User: The target is a polymerase beta nucleotidyltransferase domain-containing protein from Archaea.

Target sequence: MSRSSPIYQKSIQNLKSLIFETLNEENVTVILFGSRARGDFSRVSDIDIGILPGKNFDRKKLIFLKEKTEDLNIPYTVDVVDLSRVSEVFRNKALREGVVWKE

Starting minibinder: MLLAILREFGRDPTLQPDPATGDVVVTYVRPLGGFTIRVTFAVPEHIAALPPERADELRRFLSERGRIFARRALRRARRAAAR

Here is the predicted structure of the unmutated complex.
């Protein structure tokens, strides 16, 4: 029985902690969204993180975050998506359906 | 079929289903970069459940994810050896 071993939930907790540490004090919205469940079925990662930069956001931190997620010891791939650089349709769907982690 | 195909990628493959998500977490052991590494990653339910006639799609998925997580495992092995 594996009812007490939520590998995905532990991975999500680790990822969330990394994001908060890397993006602390930044003006940025962070959402968890799942593209494989919501329409555009292009090939996607296991975990999708949406970043919506606010005013004066330091974009070097986005690069750092992408690199740090690749170092995270979890059995999932993570895609960090800059929602300011995707189509309006994609962005609005992600924002509507996603779970806000940071505002 | 998943276990049999995993033997193409390394030794001692194991499967650990995660009923909360439907994923199957797979592990196998192989040589890389002078180390024996343990490669571990999640296979989504819809990939793990592919029928035998679509086995090449499963192989492509496992090959791509295997490369990613093998590089990560090698990096961890090198860091541990440097201590």
């Amino acid at each position: 029985m594996s009812r007490s071993s939520p590998i995905y939930q532990k991975s999500i907790q680790n990822l969330k902690s990394l994001i908060f540490e890397t993006l602390n004090e930044e003006n940025v919205t962070v959402i968890l969204f799942g593209s494989r469940a919501r329409g555009d079925f292009s090939r996607v990662s296991d975990i999708d993180i949406g970043i919506l930069p606010g005013k004066n956001f330091d974009r070097k931190k986005l690069i750092f975050l992408k690199e740090k997620t690749e170092d995270l010891n979890i059995p999932y791939t993570v895609d960090v998506v800059d929602l300011s650089r995707v189509s309006e349709v994609f962005r609005n769907k992600a924002l509507r359906e996603g779970v806000v982690w940071k505002e | 079929m998943l276990l049999a195909i995993l033997r193409e990628f390394g030794r001692d493959p194991t499967l650990q289903p995660d009923p909360a998500t439907g994923d199957v977490v797979v592990t196998y052991v192989r040589p890389l970069g002078g180390f024996t590494i343990r490669v571990t990653f999640a296979v989504p339910e819809h990939i793990a459940a592919l029928p035998p006639e679509r086995a090449d799609e499963l192989r492509r998925f496992l090959s791509e994810r295997g490369r990613i997580f093998a590089r990560r495992a090698l990096r961890r092995a090198r860091r541990a050896a440097a201590r």

Expert: All structures and binding outcomes here are computed predictions rather than measurements.

User: Binder V25, on strand 2, touches target I7, while F69, on helix 3, rests against target P75, Y76 and T77. What does V25I+F69E do?

Expert: It is predicted to impair binding severely, leaving no reliable pose. Glutamate puts a charge where a ring covered a largely nonpolar patch, a likelier cause than the small change at 25. The starting design remains the running best.

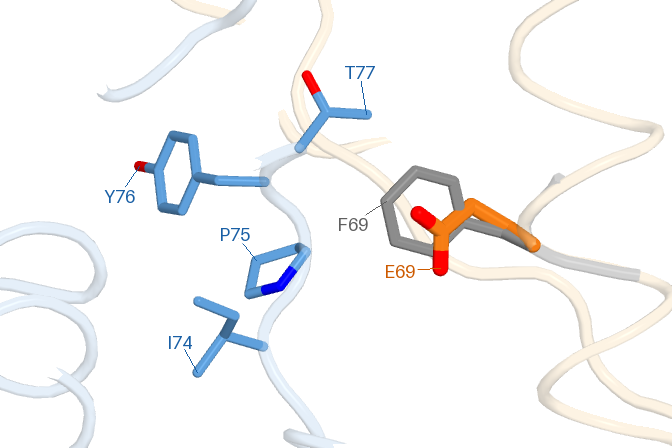
F69E overlaid on the earlier pose near target I74 to T77, with the old side chain gray, the new one orange and target residues blue. Throughout, dashed lines are the polar contacts of just the one model drawn; a bond that most other predictions lack is treated as absent in the text.

User: On binder helix 3, E64 has no lasting contact and I68 only grazes target T77. How does E64D+I68V fare?

Expert: It ranks about the same and is not kept. Neither shorter side chain holds a contact, suggesting that these positions contribute little.

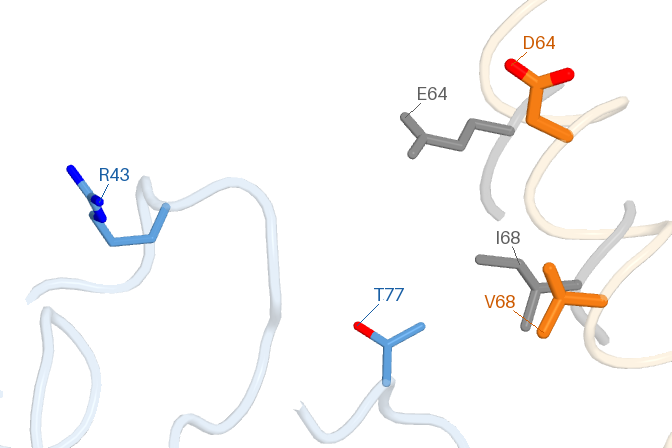
E64D and I68V with target R43 and T77.

User: Next is P17A+A42R. Binder P17, on strand 1, makes no stable contact. A42, on strand 3, forms a backbone hydrogen bond with target P75 and touches Y76.

Expert: The modelled interface deteriorates sharply, and the binder cannot be placed with confidence. Arginine may crowd the close backbone pairing, although losing proline could also loosen the binder.

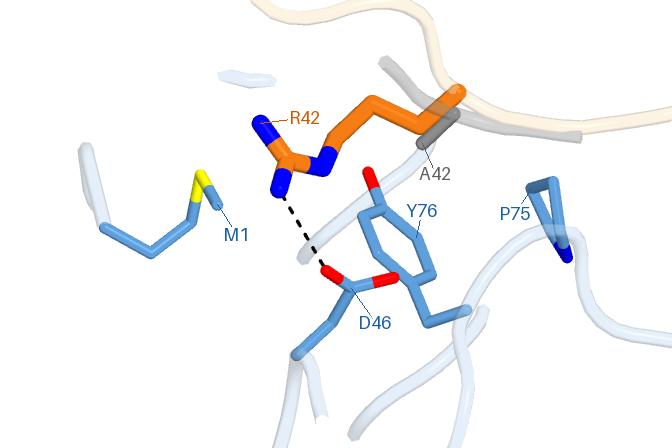
A42R with target M1, D46, P75 and Y76.

User: Binder loop residue P44 brushes target R36 and D46. On helix 3, R65 salt-bridges target D46 and touches T77, while R72 lies against target E70 and hydrogen-bonds its backbone. What about P44F+R65M+R72H?

Expert: This mutant ranks far worse, with no dependable pose. Removing two arginines that face acidic residues probably matters, but the three substitutions cannot be separated.

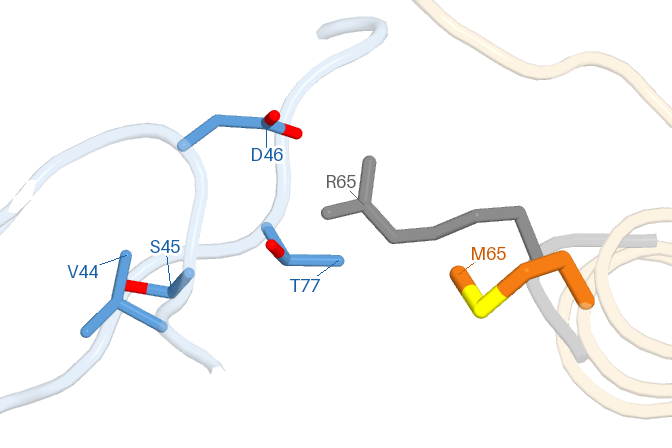
R65M overlaid on the earlier pose near target V44, S45, D46 and T77.

User: And D18F+P19T+T40F? Binder D18, on strand 1, skims target S5 to Y8 and Y76. P19, in the following loop, has no regular partner, and T40, on strand 3, grazes target P75.

Expert: It is predicted to impair binding. F18 meets target S5, F40 lies against target N73, I74 and P75, and T19 stays free. Binder R65 also gains a hydrogen bond to the target V44 backbone. These added contacts do not explain the decline.

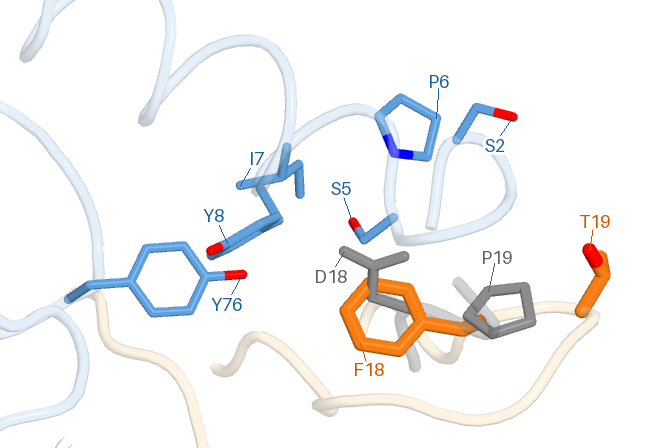
D18F and P19T with target S2, S5 to Y8 and Y76.

User: Further along binder helix 3, R75 salt-bridges target D71 and R76 touches target N73. What happens with T40S+R75Y+R76I, which also alters that light contact with target P75?

Expert: The mutant ranks much worse and has no trustworthy placement. Tyrosine and isoleucine remove positive charge beside an acidic stretch of the target, which may be the cost.

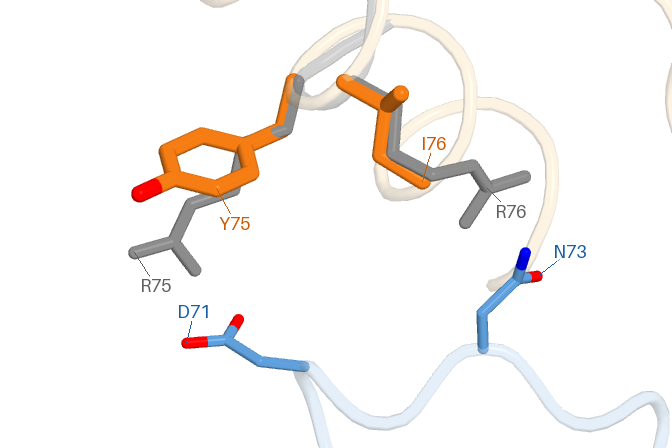
R75Y and R76I overlaid on the earlier pose near target D71 and N73.

User: D18L+R75Q changes the binder aspartate skimming target S5 to Y8 and the arginine paired with target D71. What is the result?

Expert: Predicted binding is greatly impaired, and no convincing pose emerges. Glutamine can donate hydrogen bonds but cannot form a salt bridge, so charge may count here. Leucine could share the blame.

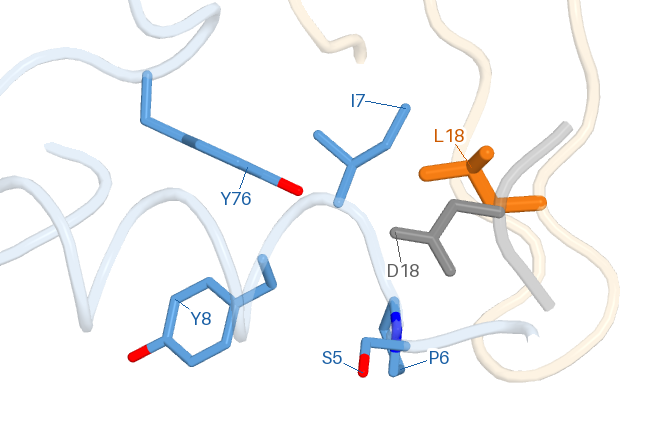
D18L with target S5 to Y8 and Y76.

User: What of R65Y+R72H, replacing the binder arginines at target D46 and T77 and at target E70?

Expert: The modelled interface deteriorates badly, leaving the pose uncertain. P44 is intact this time, so changing the two arginines is enough. Shorter, mostly uncharged rings probably cannot reproduce their polar contacts.

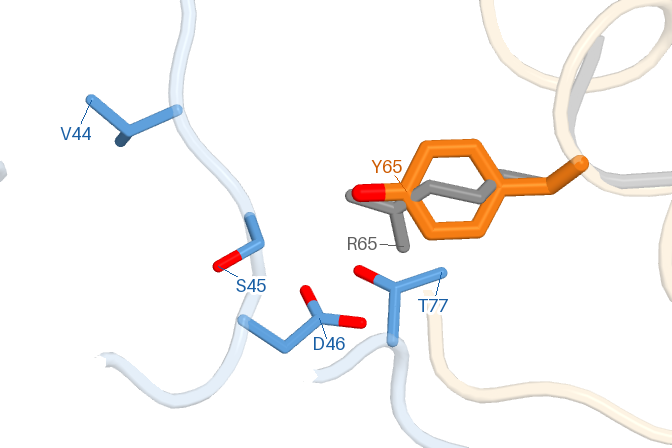
R65Y overlaid on the earlier pose near target V44, S45, D46 and T77.

User: F69Y+R75Q alters the binder ring on target P75, Y76 and T77, along with the partner of target D71. How does it rank?

Expert: Far worse, without a credible pose. The added hydroxyl may fit poorly, but R75Q has already appeared in a similarly poor mutant, so the effect of tyrosine is unclear.

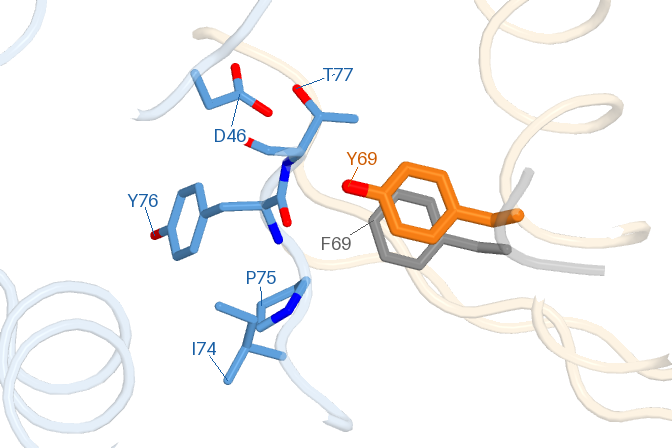
F69Y with target D46 and I74 to T77.

User: Binder V25 touches target I7, and E45, on helix 2, has no steady partner. What does V25I+E45P give?

Expert: The modelled interface improves, making this the running best. I25 still touches target I7, and P45 makes no lasting contact. Isoleucine may fill the space better, or proline may steady the start of its helix. Since V25I is tolerated here, F69E looks more responsible for the first mutant's result.

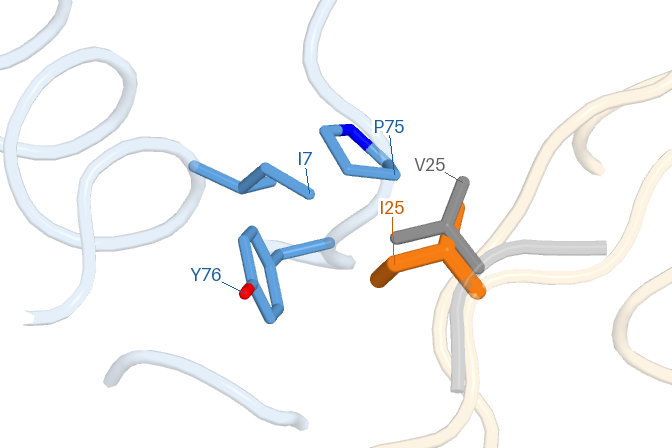
V25I with target I7, P75 and Y76.

User: From there, consider I25R+F69L. Binder I25 sits against target I7, and F69 against target P75, Y76 and T77.

Expert: It is predicted to impair binding heavily, and the pose becomes unreliable. Arginine brings charge to a hydrophobic contact, while leucine lacks the broad face of the ring. Either could be responsible.

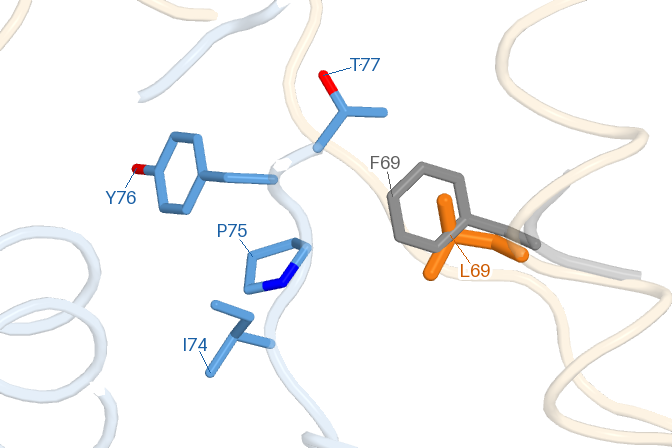
F69L overlaid on the earlier pose near target I74 to T77.

User: Binder R65 now bonds to the target V44 backbone besides contacting D46 and T77. R72 holds target E70, and R75 reaches both the E70 backbone and D71. What about R65F+R72N+R75H?

Expert: That ranks far worse, with no well-defined placement. Helix 3 gives up three long, positive side chains, probably dismantling its polar attachment to the target.

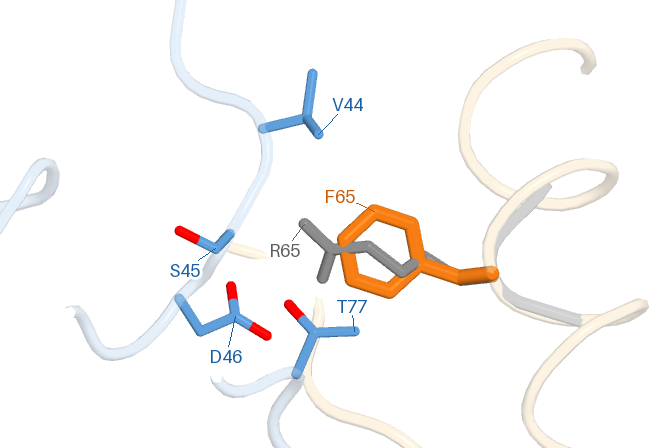
R65F overlaid on the earlier pose near target V44, S45, D46 and T77.

User: Binder D18 grazes target I7, and loop residue A20 has no stable contact. D23, on strand 2, salt-bridges target R36 and hydrogen-bonds Y76. How does D18E+A20I+D23E do?

Expert: It is predicted to improve binding and becomes the running best. E18 hydrogen-bonds the backbone of target I7 and Y8 and leans on Y8, while I20 meets target P6 and Q9. E23 keeps both polar contacts and adds packing against target Y76. Binder P19, T21 and I25 gain contacts with target P6, F41 and P75, respectively, though binder R65 loses its salt bridge and its packing on target T77. Longer side chains seem to reach the target better, but none can be credited alone.

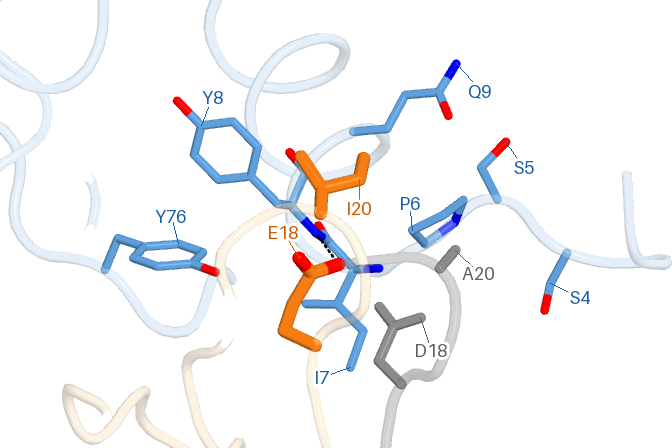
D18E and A20I with target S4 to Q9 and Y76.

User: Next is A49T+R65K. Binder A49, on helix 2, has no regular contact, and R65 now hydrogen-bonds target T77.

Expert: This mutant ranks better and takes over as the running best. K65 hydrogen-bonds both target S45 and T77, and binder P45 now touches target S42. Lysine may suit the spacing of those two hydroxyls while keeping the charge. T49 makes no steady contact, but could act indirectly.

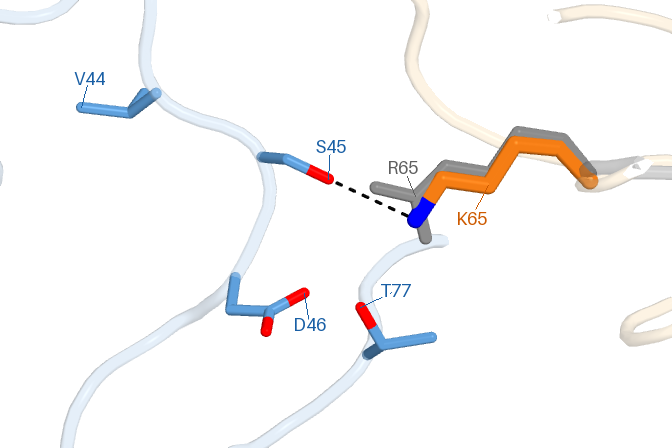
R65K with target V44, S45, D46 and T77.

User: On binder strand 3, F41 brushes target P75, while A42 pairs with its backbone and touches Y76. What follows from F41Y+A42F?

Expert: The modelled interface deteriorates greatly. Y41 still only brushes target P75, and F42 keeps the old contacts while adding target D46. Binder K65 and I68 pick up packing on target T77, but binder E18 trades its hold on target I7 and Y8 for S5. Extra bulk at 42 may displace the binder enough to break those hydrogen bonds.

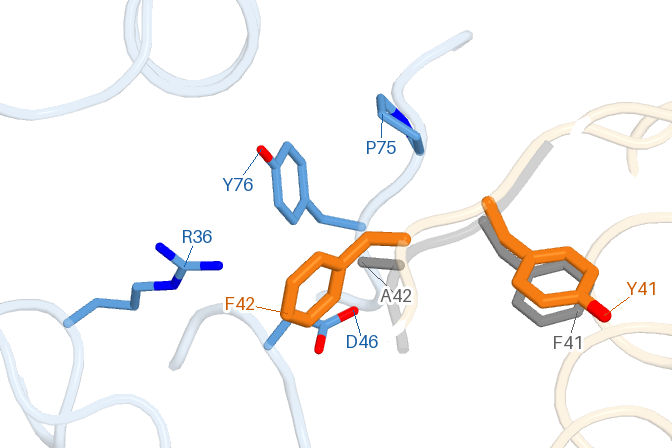
F41Y and A42F with target R36, D46, P75 and Y76.

User: Binder P19 rests on target P6, and R72 touches target E70 and bonds to its backbone. What does P19R+R72L do?

Expert: It ranks much worse, with no secure pose. Leucine's side chain cannot make that hydrogen bond, and losing proline may also relax the loop.

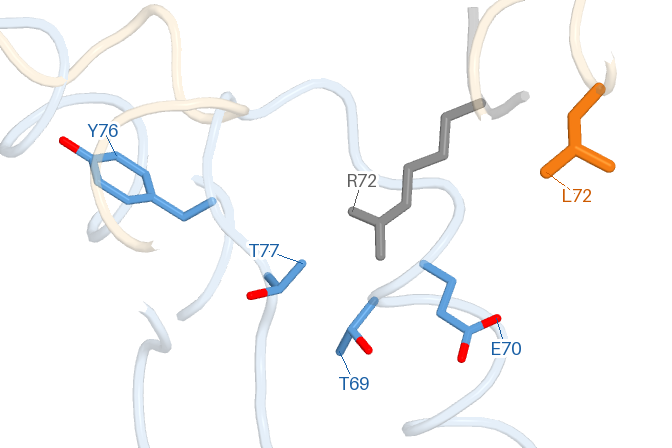
R72L overlaid on the earlier pose near target T69, E70, Y76 and T77.

User: And E18W+P44S? Binder E18 bonds to the backbone of target I7 and Y8 and packs against Y8, while P44 skims target S42, R43 and V44.

Expert: Predicted binding is strongly impaired, and the pose shifts. W18 lies against target S5 and P6, and S44 grazes target R36. Binder E23 and I68 gain contacts with target S5 and T77, respectively, but binder P19 and I20 lose target P6, and I20 also loses Y8. Tryptophan cannot accept hydrogen bonds as glutamate does, which may unseat the loop.

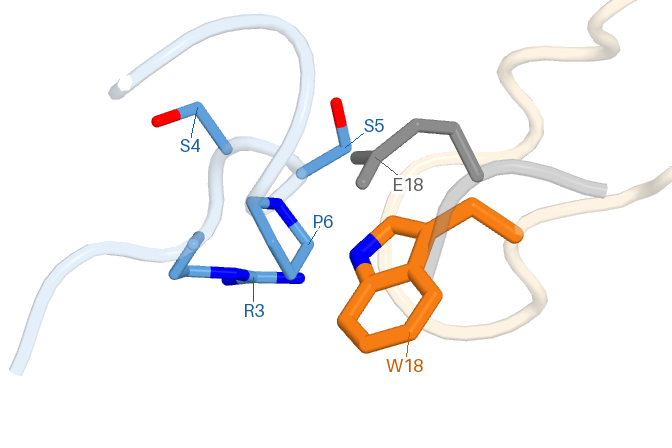
E18W with target R3 to P6, the old binder overlaid on the new pose.

User: Binder I20 covers target P6, Y8 and Q9, F41 grazes target P75, and R72 holds target E70. How about I20V+F41I+R72M?

Expert: The mutant ranks far worse. V20 no longer reaches target Y8, and I41 still just grazes P75. M72 touches target E70 without the hydrogen bond. Binder T40 and A42 gain packing on target P75, and binder R75 salt-bridges target E70, but these apparently do not compensate.

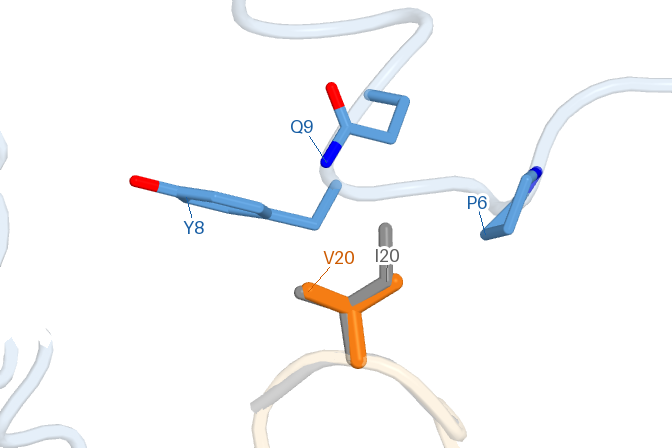
I20V with target P6, Y8 and Q9.

User: Binder K65 hydrogen-bonds target S45 and T77, and R75 engages the target E70 backbone and D71. What is predicted for K65H+R75N?

Expert: The modelled interface deteriorates. Neither new residue holds a contact, and binder R72 loses its hydrogen bond to target E70. Both replacements probably lack the reach and charge these sites favor.

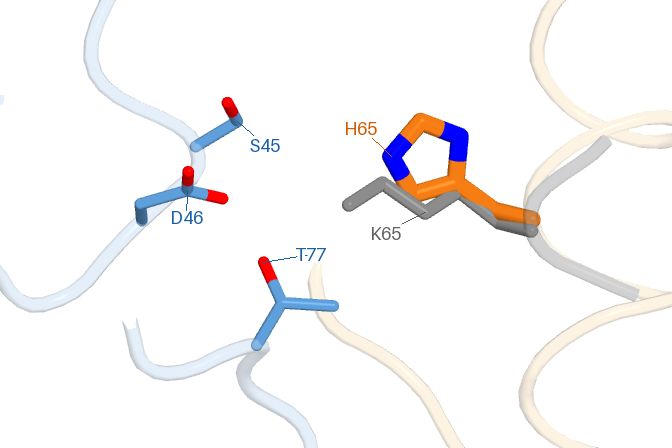
K65H with target S45, D46 and T77.

User: Which design is best overall, and what does this target want?

Expert: The best carries D18E+A20I+D23E+V25I+E45P+A49T+R65K. It ranks far better than the start and has a confidently predicted interface.

Final sequence: MLLAILREFGRDPTLQPEPITGEVIVTYVRPLGGFTIRVTFAVPPHIATLPPERADELRRFLSEKGRIFARRALRRARRAAAR

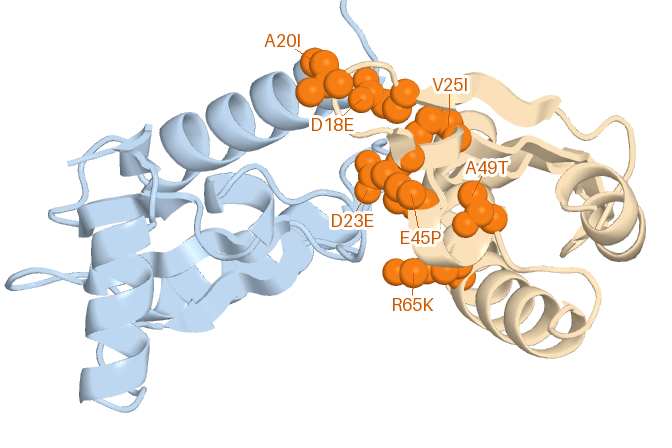
The final complex, with the target pale blue, the binder pale orange and side chains that differ from the start as orange spheres.

Because substitutions came in groups, preferences at single positions are inferences. Around target P75, Y76 and T77, the predictions favor phenylalanine at binder 69 and a small alanine at 42, where the backbones pair. At target P6 to Q9, they favor a glutamate at binder 18 to accept backbone hydrogen bonds, with P19, I20, T21 and I25 providing packing. Binder E23 links target R36 and Y76, while binder P45 and H46 meet target S42 and R43.

Along binder helix 3, the predictions favor long, positive side chains: K65 for target S45 and T77, R72 and R75 for target E70 and D71, R76 for target N73, and R79 for target D71. They disfavor removing those charges, replacing F69, enlarging A42 or putting a hydrophobic residue at 18, even when a bulkier side chain adds contacts.